Designing a minibinder against an HMA domain-containing protein

The target is an HMA domain-containing protein from a Deltaproteobacteria bacterium.

Target sequence: MPRYLHGSRRNMRPIAIVPRPGHDIGIELHDAATCLRNAGIDAHNAASGRAFALIWVDDENVLNAVETLRIAGFQATALTETDVPH

Starting binder sequence: SPMTKAEREQARRELIFQVLQVLSRAMTRLHERGRLTKENLQRVIRRVYEQIQADPGQATLITEDDIREYVIVLLQYFIPVKGVDFDLAELQ

Computed backbone of the complex, before any changes:
Amino acid sequence: MPRYLHGSRRNMRPIAIVPRPGHDIGIELHDAATCLRNAGIDAHNAASGRAFALIWVDDENVLNAVETLRIAGFQATALTETDVPH
Amino acid sequence: SPMTKAEREQARRELIFQVLQVLSRAMTRLHERGRLTKENLQRVIRRVYEQIQADPGQATLITEDDIREYVIVLLQYFIPVKGVDFDLAELQ
């Protein structure tokens, strides 16, 4: 799997996903990626550790992707260098 | 009052997110300043762990080894390591 620079020139951002109770991290990641695909949100890369997973989406889709995942019941948040909204 | 198992698990998940955001920001700032070193990463891990330990409601939810593992994952997949000459085994 390619390793990406934070804030690469592809304008992609990682969304962190922590497994729901009793869920395997690998299945959780697969199901979250499927959820985004079914919503028409491209996921470009993914990775996992033992306690969380990362999915990269286009910067313009980050808020929509997080909201979509949360509505579906996933525990998700965007990882970012800044949280300034305006 | 004691938390249920479900409440404890939810508190842990929320703490993991907070730790990941703090780590990501701290590591990105170190990288931008050319200071993404083993020593500075160990200091970040220790500082985050000590903050968790200072809050009795969080103290047993995440270990220092967990935080170290999160840093290793972030280094491999999220934070660029160009210009840093150490391998991940040195962090442990």

All structures and binding effects here are model predictions rather than measurements, so experiments might show something different.

1. What happens when binder position 79, in helix 3, changes from I to S? Result: The modelled interaction stays about the same, and the starting design is kept. Neither the nonpolar isoleucine nor the small, polar serine makes lasting contact with the target.

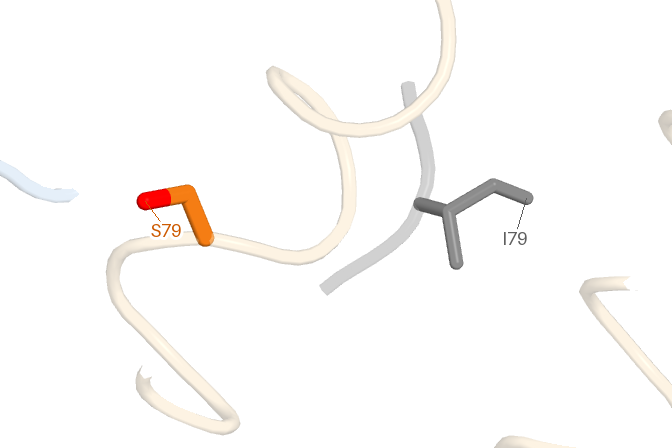
I to S at position 79, with the old binder overlaid on the new pose, the old side chain gray and the new orange; target residues, blue in other close-ups, are too distant to appear. These views use one predicted model apiece and draw its polar contacts as dashes; the text goes by what most predictions agree on, which may be fewer bonds.

2. Does shortening an acidic side chain in helix 3, E to D at position 69, matter? Result: Predicted binding is essentially unchanged, and the mutation is not kept. Binder E69 rests against target R50 and hydrogen-bonds to its backbone. D69 forms a salt bridge with that arginine instead, apparently an even trade.

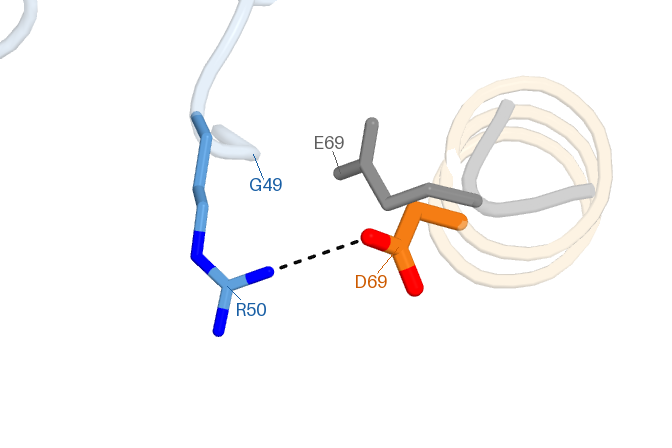
E to D at position 69, with target G49 and R50.

3. How does a candidate with L to V at position 20, in helix 1, fare? Result: The modelled interaction gets weaker. Binder L20 lies against target F52, and V20 touches both F52 and L79. However, binder Q21 loses its hydrogen bond to the target A78 backbone. That loss may outweigh the added packing, including a new contact between binder T28 and target E81.

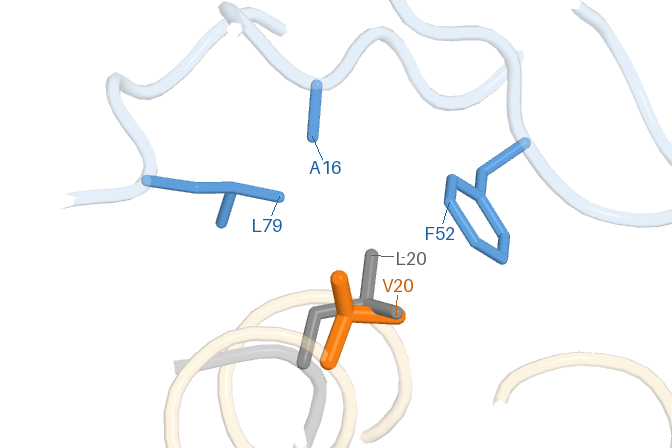
L to V at position 20, with target A16, F52 and L79.

4. What follows from L to N at position 74, in helix 3? Result: A large predicted loss. Binder L74 only grazes target L79, yet with asparagine the binder cannot be placed reliably. So light a contact does not explain this; the leucine may support the binder's own hydrophobic packing.

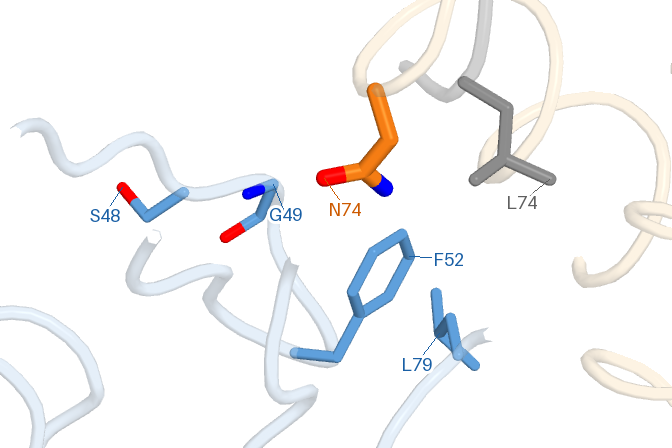
L to N at position 74, overlaid on the earlier design's pose, with target S48, G49, F52 and L79.

5. What does I to A at binder position 79 do? Result: Predicted binding holds level, and I79 stays. Alanine, like isoleucine and serine, has no persistent target contact, suggesting that this side chain contributes little to the interface.

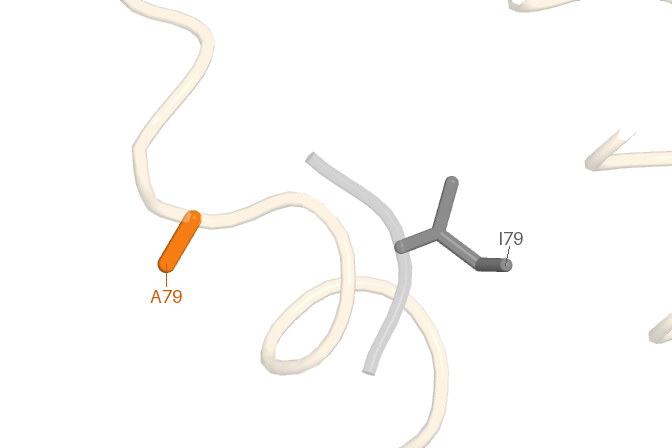
I to A at position 79, with the old binder overlaid on the new pose and no target residue near enough to draw.

6. How does E to I at position 9, in helix 1, compare with the best design so far? Result: The modelled interaction is weaker. Binder E9 brushes target P21, whereas I9 has no stable partner. The binder shifts, and its R13 gains a hydrogen bond to the target P19 backbone. These contacts offer no clear reason for the loss.

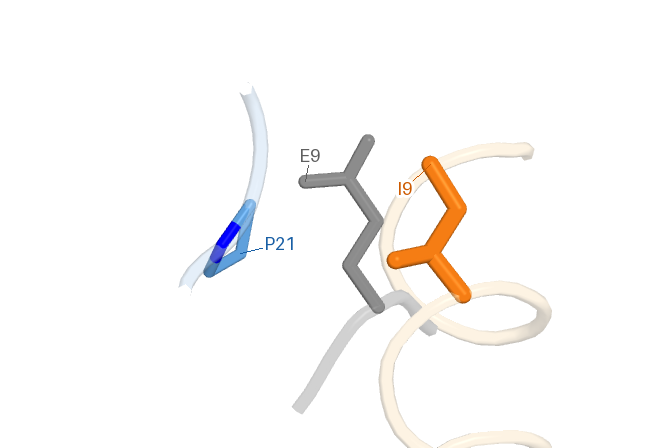
E to I at position 9, with target P21.

7. What if an aromatic ring replaces the acid, E to Y at position 69? Result: The modelled interaction gets much weaker. Binder Y69 lies against target G49 in a shifted pose, giving up the packing and backbone hydrogen bond that E69 makes with target R50. A bulky, neutral ring seems poorly suited to this spot beside a positively charged loop residue.

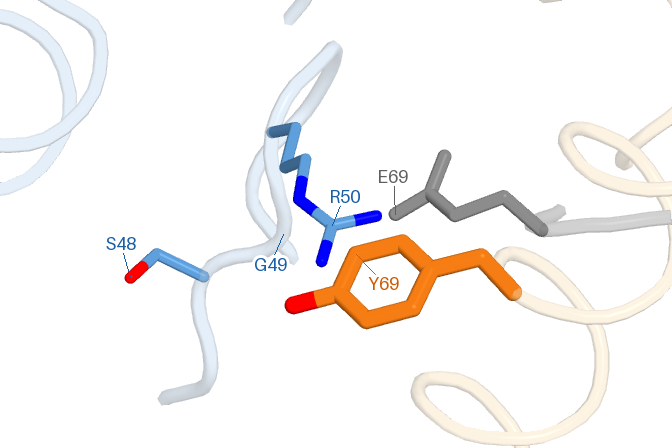
E to Y at position 69, with target S48, G49 and R50.

8. What is the effect of R to L at position 13, in helix 1? Result: A predicted loss. Binder R13 lies along target V18 and P21, while L13 touches V18 and Q75. The binder moves, bringing its T28 against target E81. Losing contact with the target's proline-containing loop may be the cost.

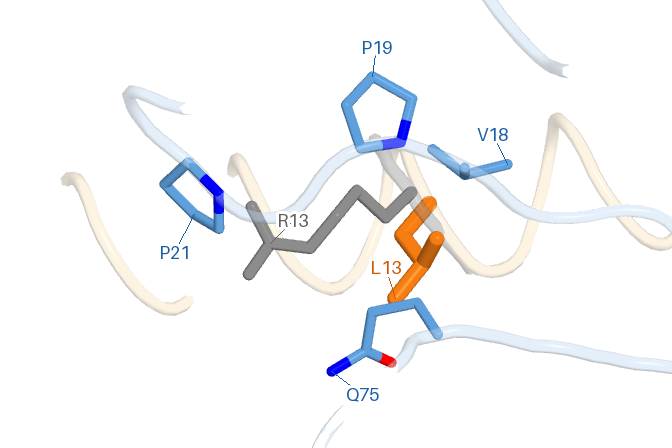
R to L at position 13, with target V18, P19, P21 and Q75.

9. How does the design respond to Q to Y at position 21, in helix 1? Result: Its modelled interaction weakens. Binder Q21 hydrogen-bonds to the target A78 backbone and sits against L79. Y21 only skims target A78 through E81, and the pose changes. The ring probably cannot reproduce the slender amide's fit to the backbone.

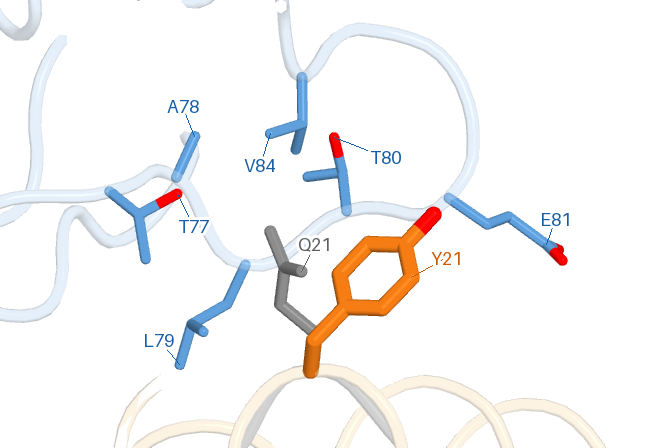
Q to Y at position 21, with target T77, A78, L79, T80, E81 and V84.

10. What comes of R to H at position 13? Result: There is no appreciable predicted change, so R13 stays. In a shifted pose, binder H13 keeps contact with target V18 and exchanges P21 for P19, while binder F17 picks up target I17. Unlike leucine, histidine still reaches the loop, which may be why it is tolerated.

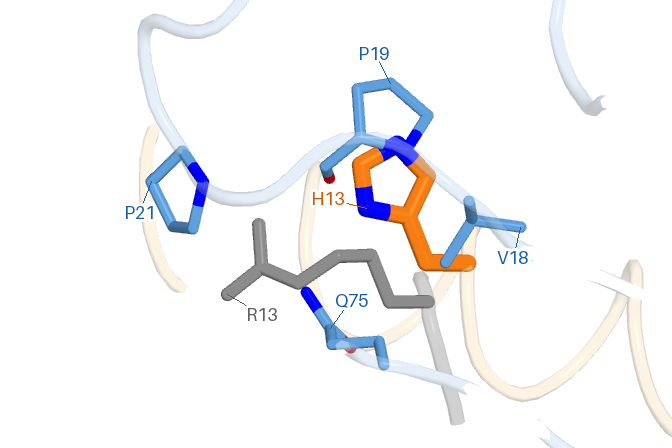
R to H at position 13, with target V18, P19, P21 and Q75.

11. What happens when L to E at position 74 introduces a charge? Result: The predicted loss is large. Binder L74's faint contact with target L79 gives way to a complex with no reliable arrangement. As with asparagine, the contacts do not explain this, but both mutations suggest a need for a hydrophobic residue.

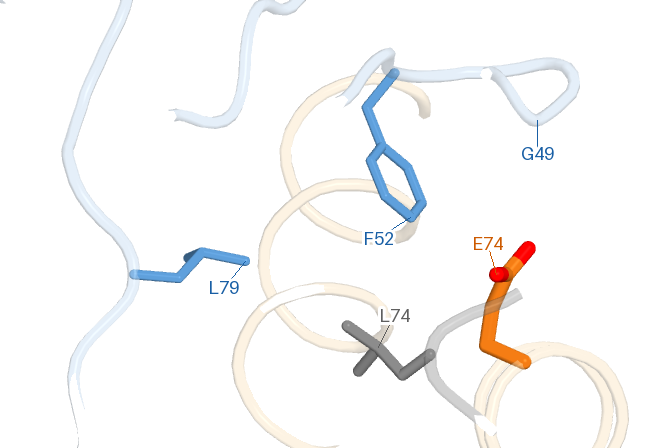
L to E at position 74, overlaid on the earlier design's pose, with target G49, F52 and L79.

12. How does L to E at position 20 turn out? Result: The modelled interaction becomes far weaker, with no dependable bound pose. Binder L20 meets the ring of target F52, and a carboxylate there would probably have to shed water without finding a compensating partner.

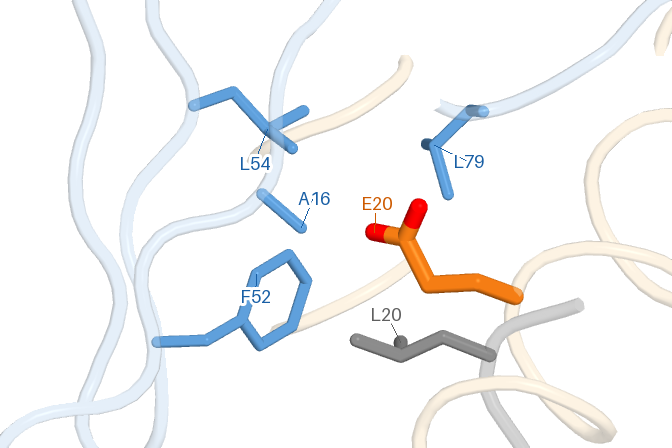
L to E at position 20, with target A16, F52, L54 and L79.

13. Where does E to L at position 69 leave the design? Result: This candidate shows a predicted loss. Binder L69 gives up the contacts with target R50 and finds no lasting replacement. Among the substitutes tried, only aspartate keeps both R50 contact and predicted binding, which points to a preference for an acid.

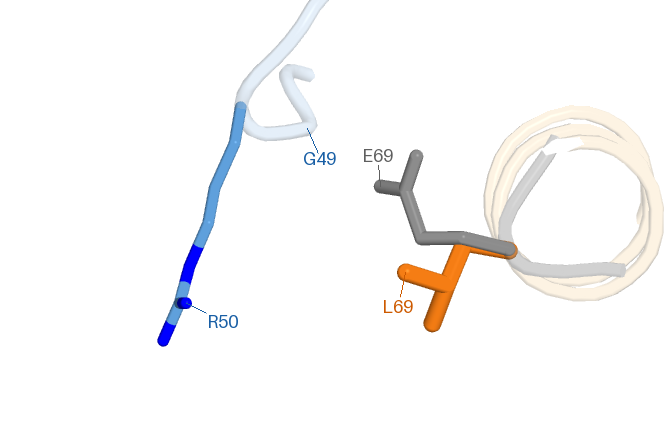
E to L at position 69, with target G49 and R50.

14. What does removing a methyl group, T to S at position 28 in helix 1, do? Result: A large predicted gain makes this the best design so far, and S28 is carried forward. Binder T28 only brushes target H6 and E81, whereas S28 fits against E81 and hydrogen-bonds to its backbone. As the pose shifts, binder R25 gains a hydrogen bond to target T80, and binder V73 and Q76 meet target A47. The smaller side chain may let the binder settle more closely.

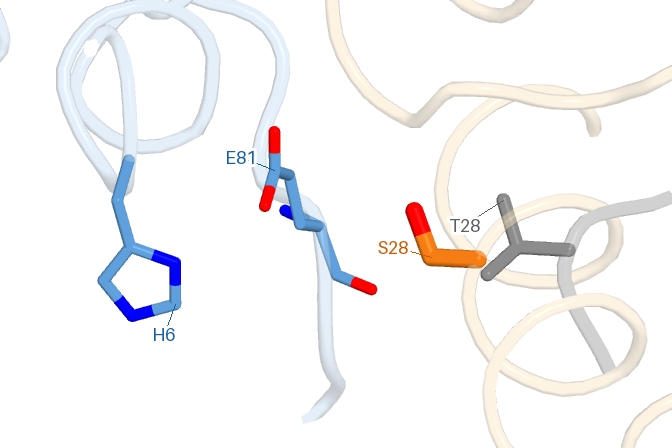
T to S at position 28, with target H6 and E81.

15. With S28 in place, what is the effect of F to L at position 17, in helix 1? Result: The modelled interaction gets weaker. Both side chains touch target A16, V18, Q75, A76 and T77, but the binder repositions. Its L20 and Q21 lose contact with target L79, and Q21 loses its hydrogen bond to the target T80 backbone. Binder Q21 gains packing and a hydrogen bond with target T77, and binder Y77 meets target A47, apparently without compensating. The larger ring may set how the helix sits.

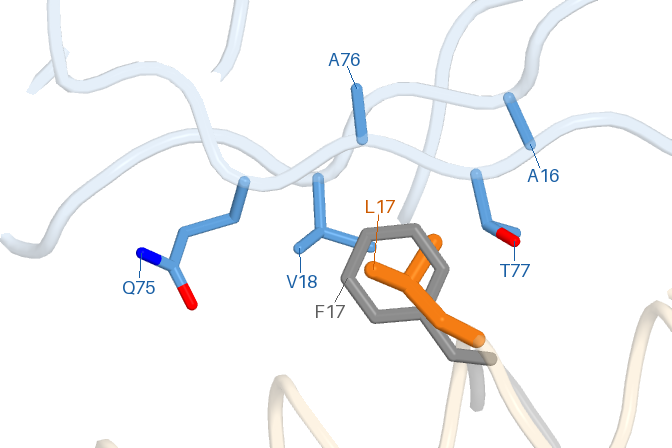
F to L at position 17, with target A16, V18, Q75, A76 and T77.

16. What follows from Q to G at position 21? Result: A predicted loss. In the best design so far, binder Q21 touches target L79 and hydrogen-bonds to the A78 and T80 backbones and the T80 side chain. Glycine hardly reaches L79 and T80, and binder R25's hydrogen bond to target T80 becomes simple packing. As with tyrosine, losing the amide's bonds is a likely cause.

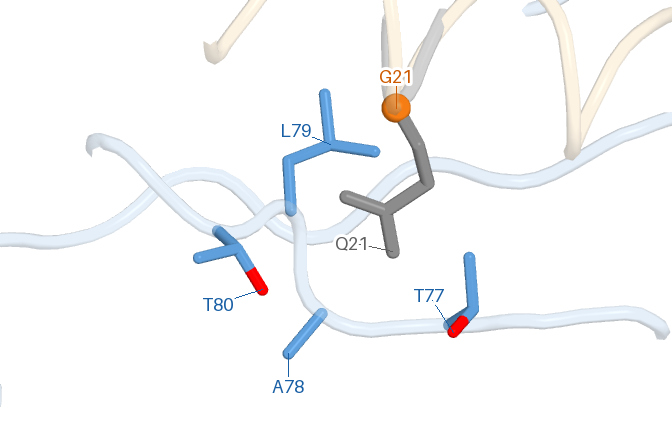
Q to G at position 21, with target T77, A78, L79 and T80.

17. How does S to Y at position 24, in helix 1, fare? Result: The modelled interaction gets stronger, and Y24 joins S28 in the best design so far. Binder S24 touches target L79 and hydrogen-bonds to the T80 backbone. Y24 spreads across target P14, L79, T80 and E81 and hydrogen-bonds to E81, while binder R25 gains contact with E81 and a bond to the T80 backbone. This broader coverage seems to outweigh the costs: binder L20 leaves target L79, binder Q21 and Y77 lose hydrogen bonds to the target A78 backbone and E81 respectively, and binder E32 nears the similarly charged E81.

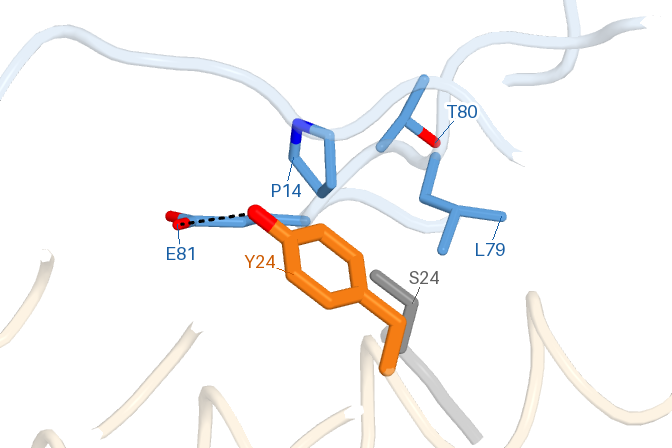
S to Y at position 24, with target P14, L79, T80 and E81.

18. What about Y to L at position 24? Result: There is a predicted loss, so Y24 stays. Leucine keeps touching target L79, T80 and E81 but loses P14 and the hydrogen bond to E81. Binder R25 also loses its bond to the target T80 backbone. Binder L20 regains target L79, binder Y77 bonds to target E81 again, and binder E32 no longer crowds that acid, but tyrosine's reach and hydroxyl appear to matter more.

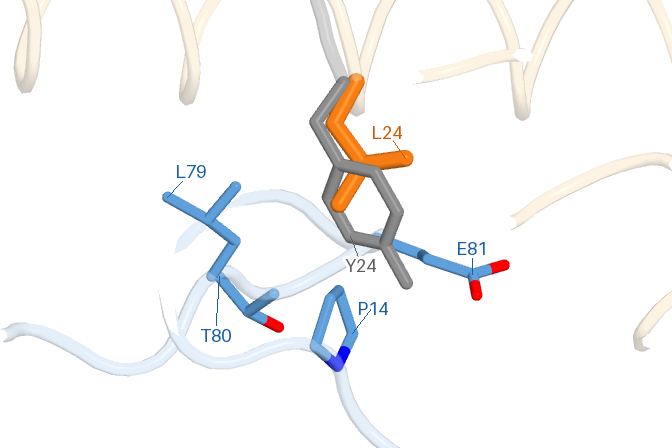
Y to L at position 24, with target P14, L79, T80 and E81.

19. What does S to D at position 28 do? Result: The modelled interaction is about as strong as before, and S28 is retained. In the Y24 design, binder S28 simply rests against target E81. D28 does too, placing negative charges close together, but the similar pairing of binder E32 with E81 disappears. One repulsion may replace another.

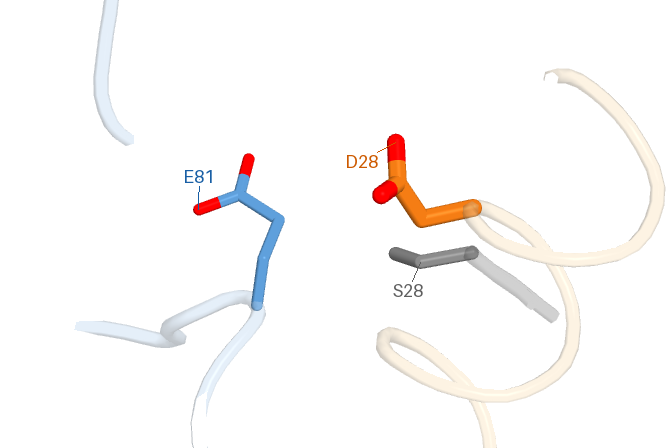
S to D at position 28, with target E81.

The best design overall carries T to S at position 28 and S to Y at position 24. It shows a large predicted gain over the start, and its interface is modelled with confidence.

Final binder sequence: SPMTKAEREQARRELIFQVLQVLYRAMSRLHERGRLTKENLQRVIRRVYEQIQADPGQATLITEDDIREYVIVLLQYFIPVKGVDFDLAELQ

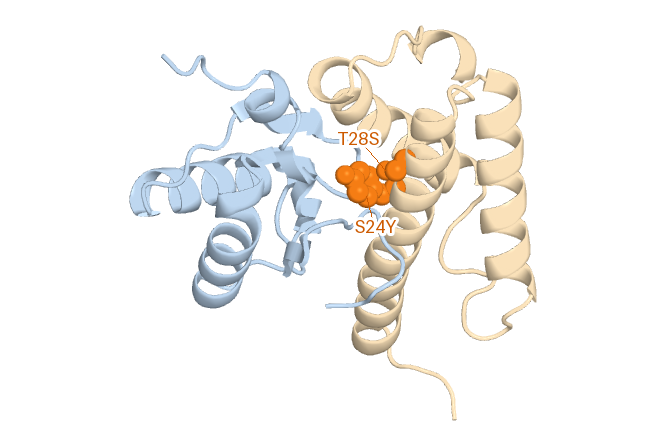
The final complex, with the target pale blue, the binder pale orange and the side chains that differ from the start as orange spheres.

What does this target want from a binder? The predictions favor close contact between helix 1 and the target loop from L79 to D83. That means a hydrogen-bonding glutamine at binder position 21, a far-reaching tyrosine at 24, and serine rather than threonine at 28, where aspartate is also tolerated alongside Y24. Binder R25, never mutated, adds hydrogen bonds and a salt bridge to target D83. Earlier in the helix, the predictions favor arginine or histidine at 13 near the target's prolines, phenylalanine at 17 across its strands, and leucine at 20 against its F52.

In helix 3, the predictions favor an acid at 69 beside target R50 and a hydrophobic leucine at 74, which touches target L54 in the final model. Binder Y70, V73 and Y77 pack around target F52 and W56, though alternatives are untested, and position 79 accepts small residues without benefit. The predictions argue against polar residues at 74, valine or glutamate at 20, tyrosine or glycine at 21, tyrosine or leucine at 69, isoleucine at 9, and leucine in place of binder R13, F17 or Y24.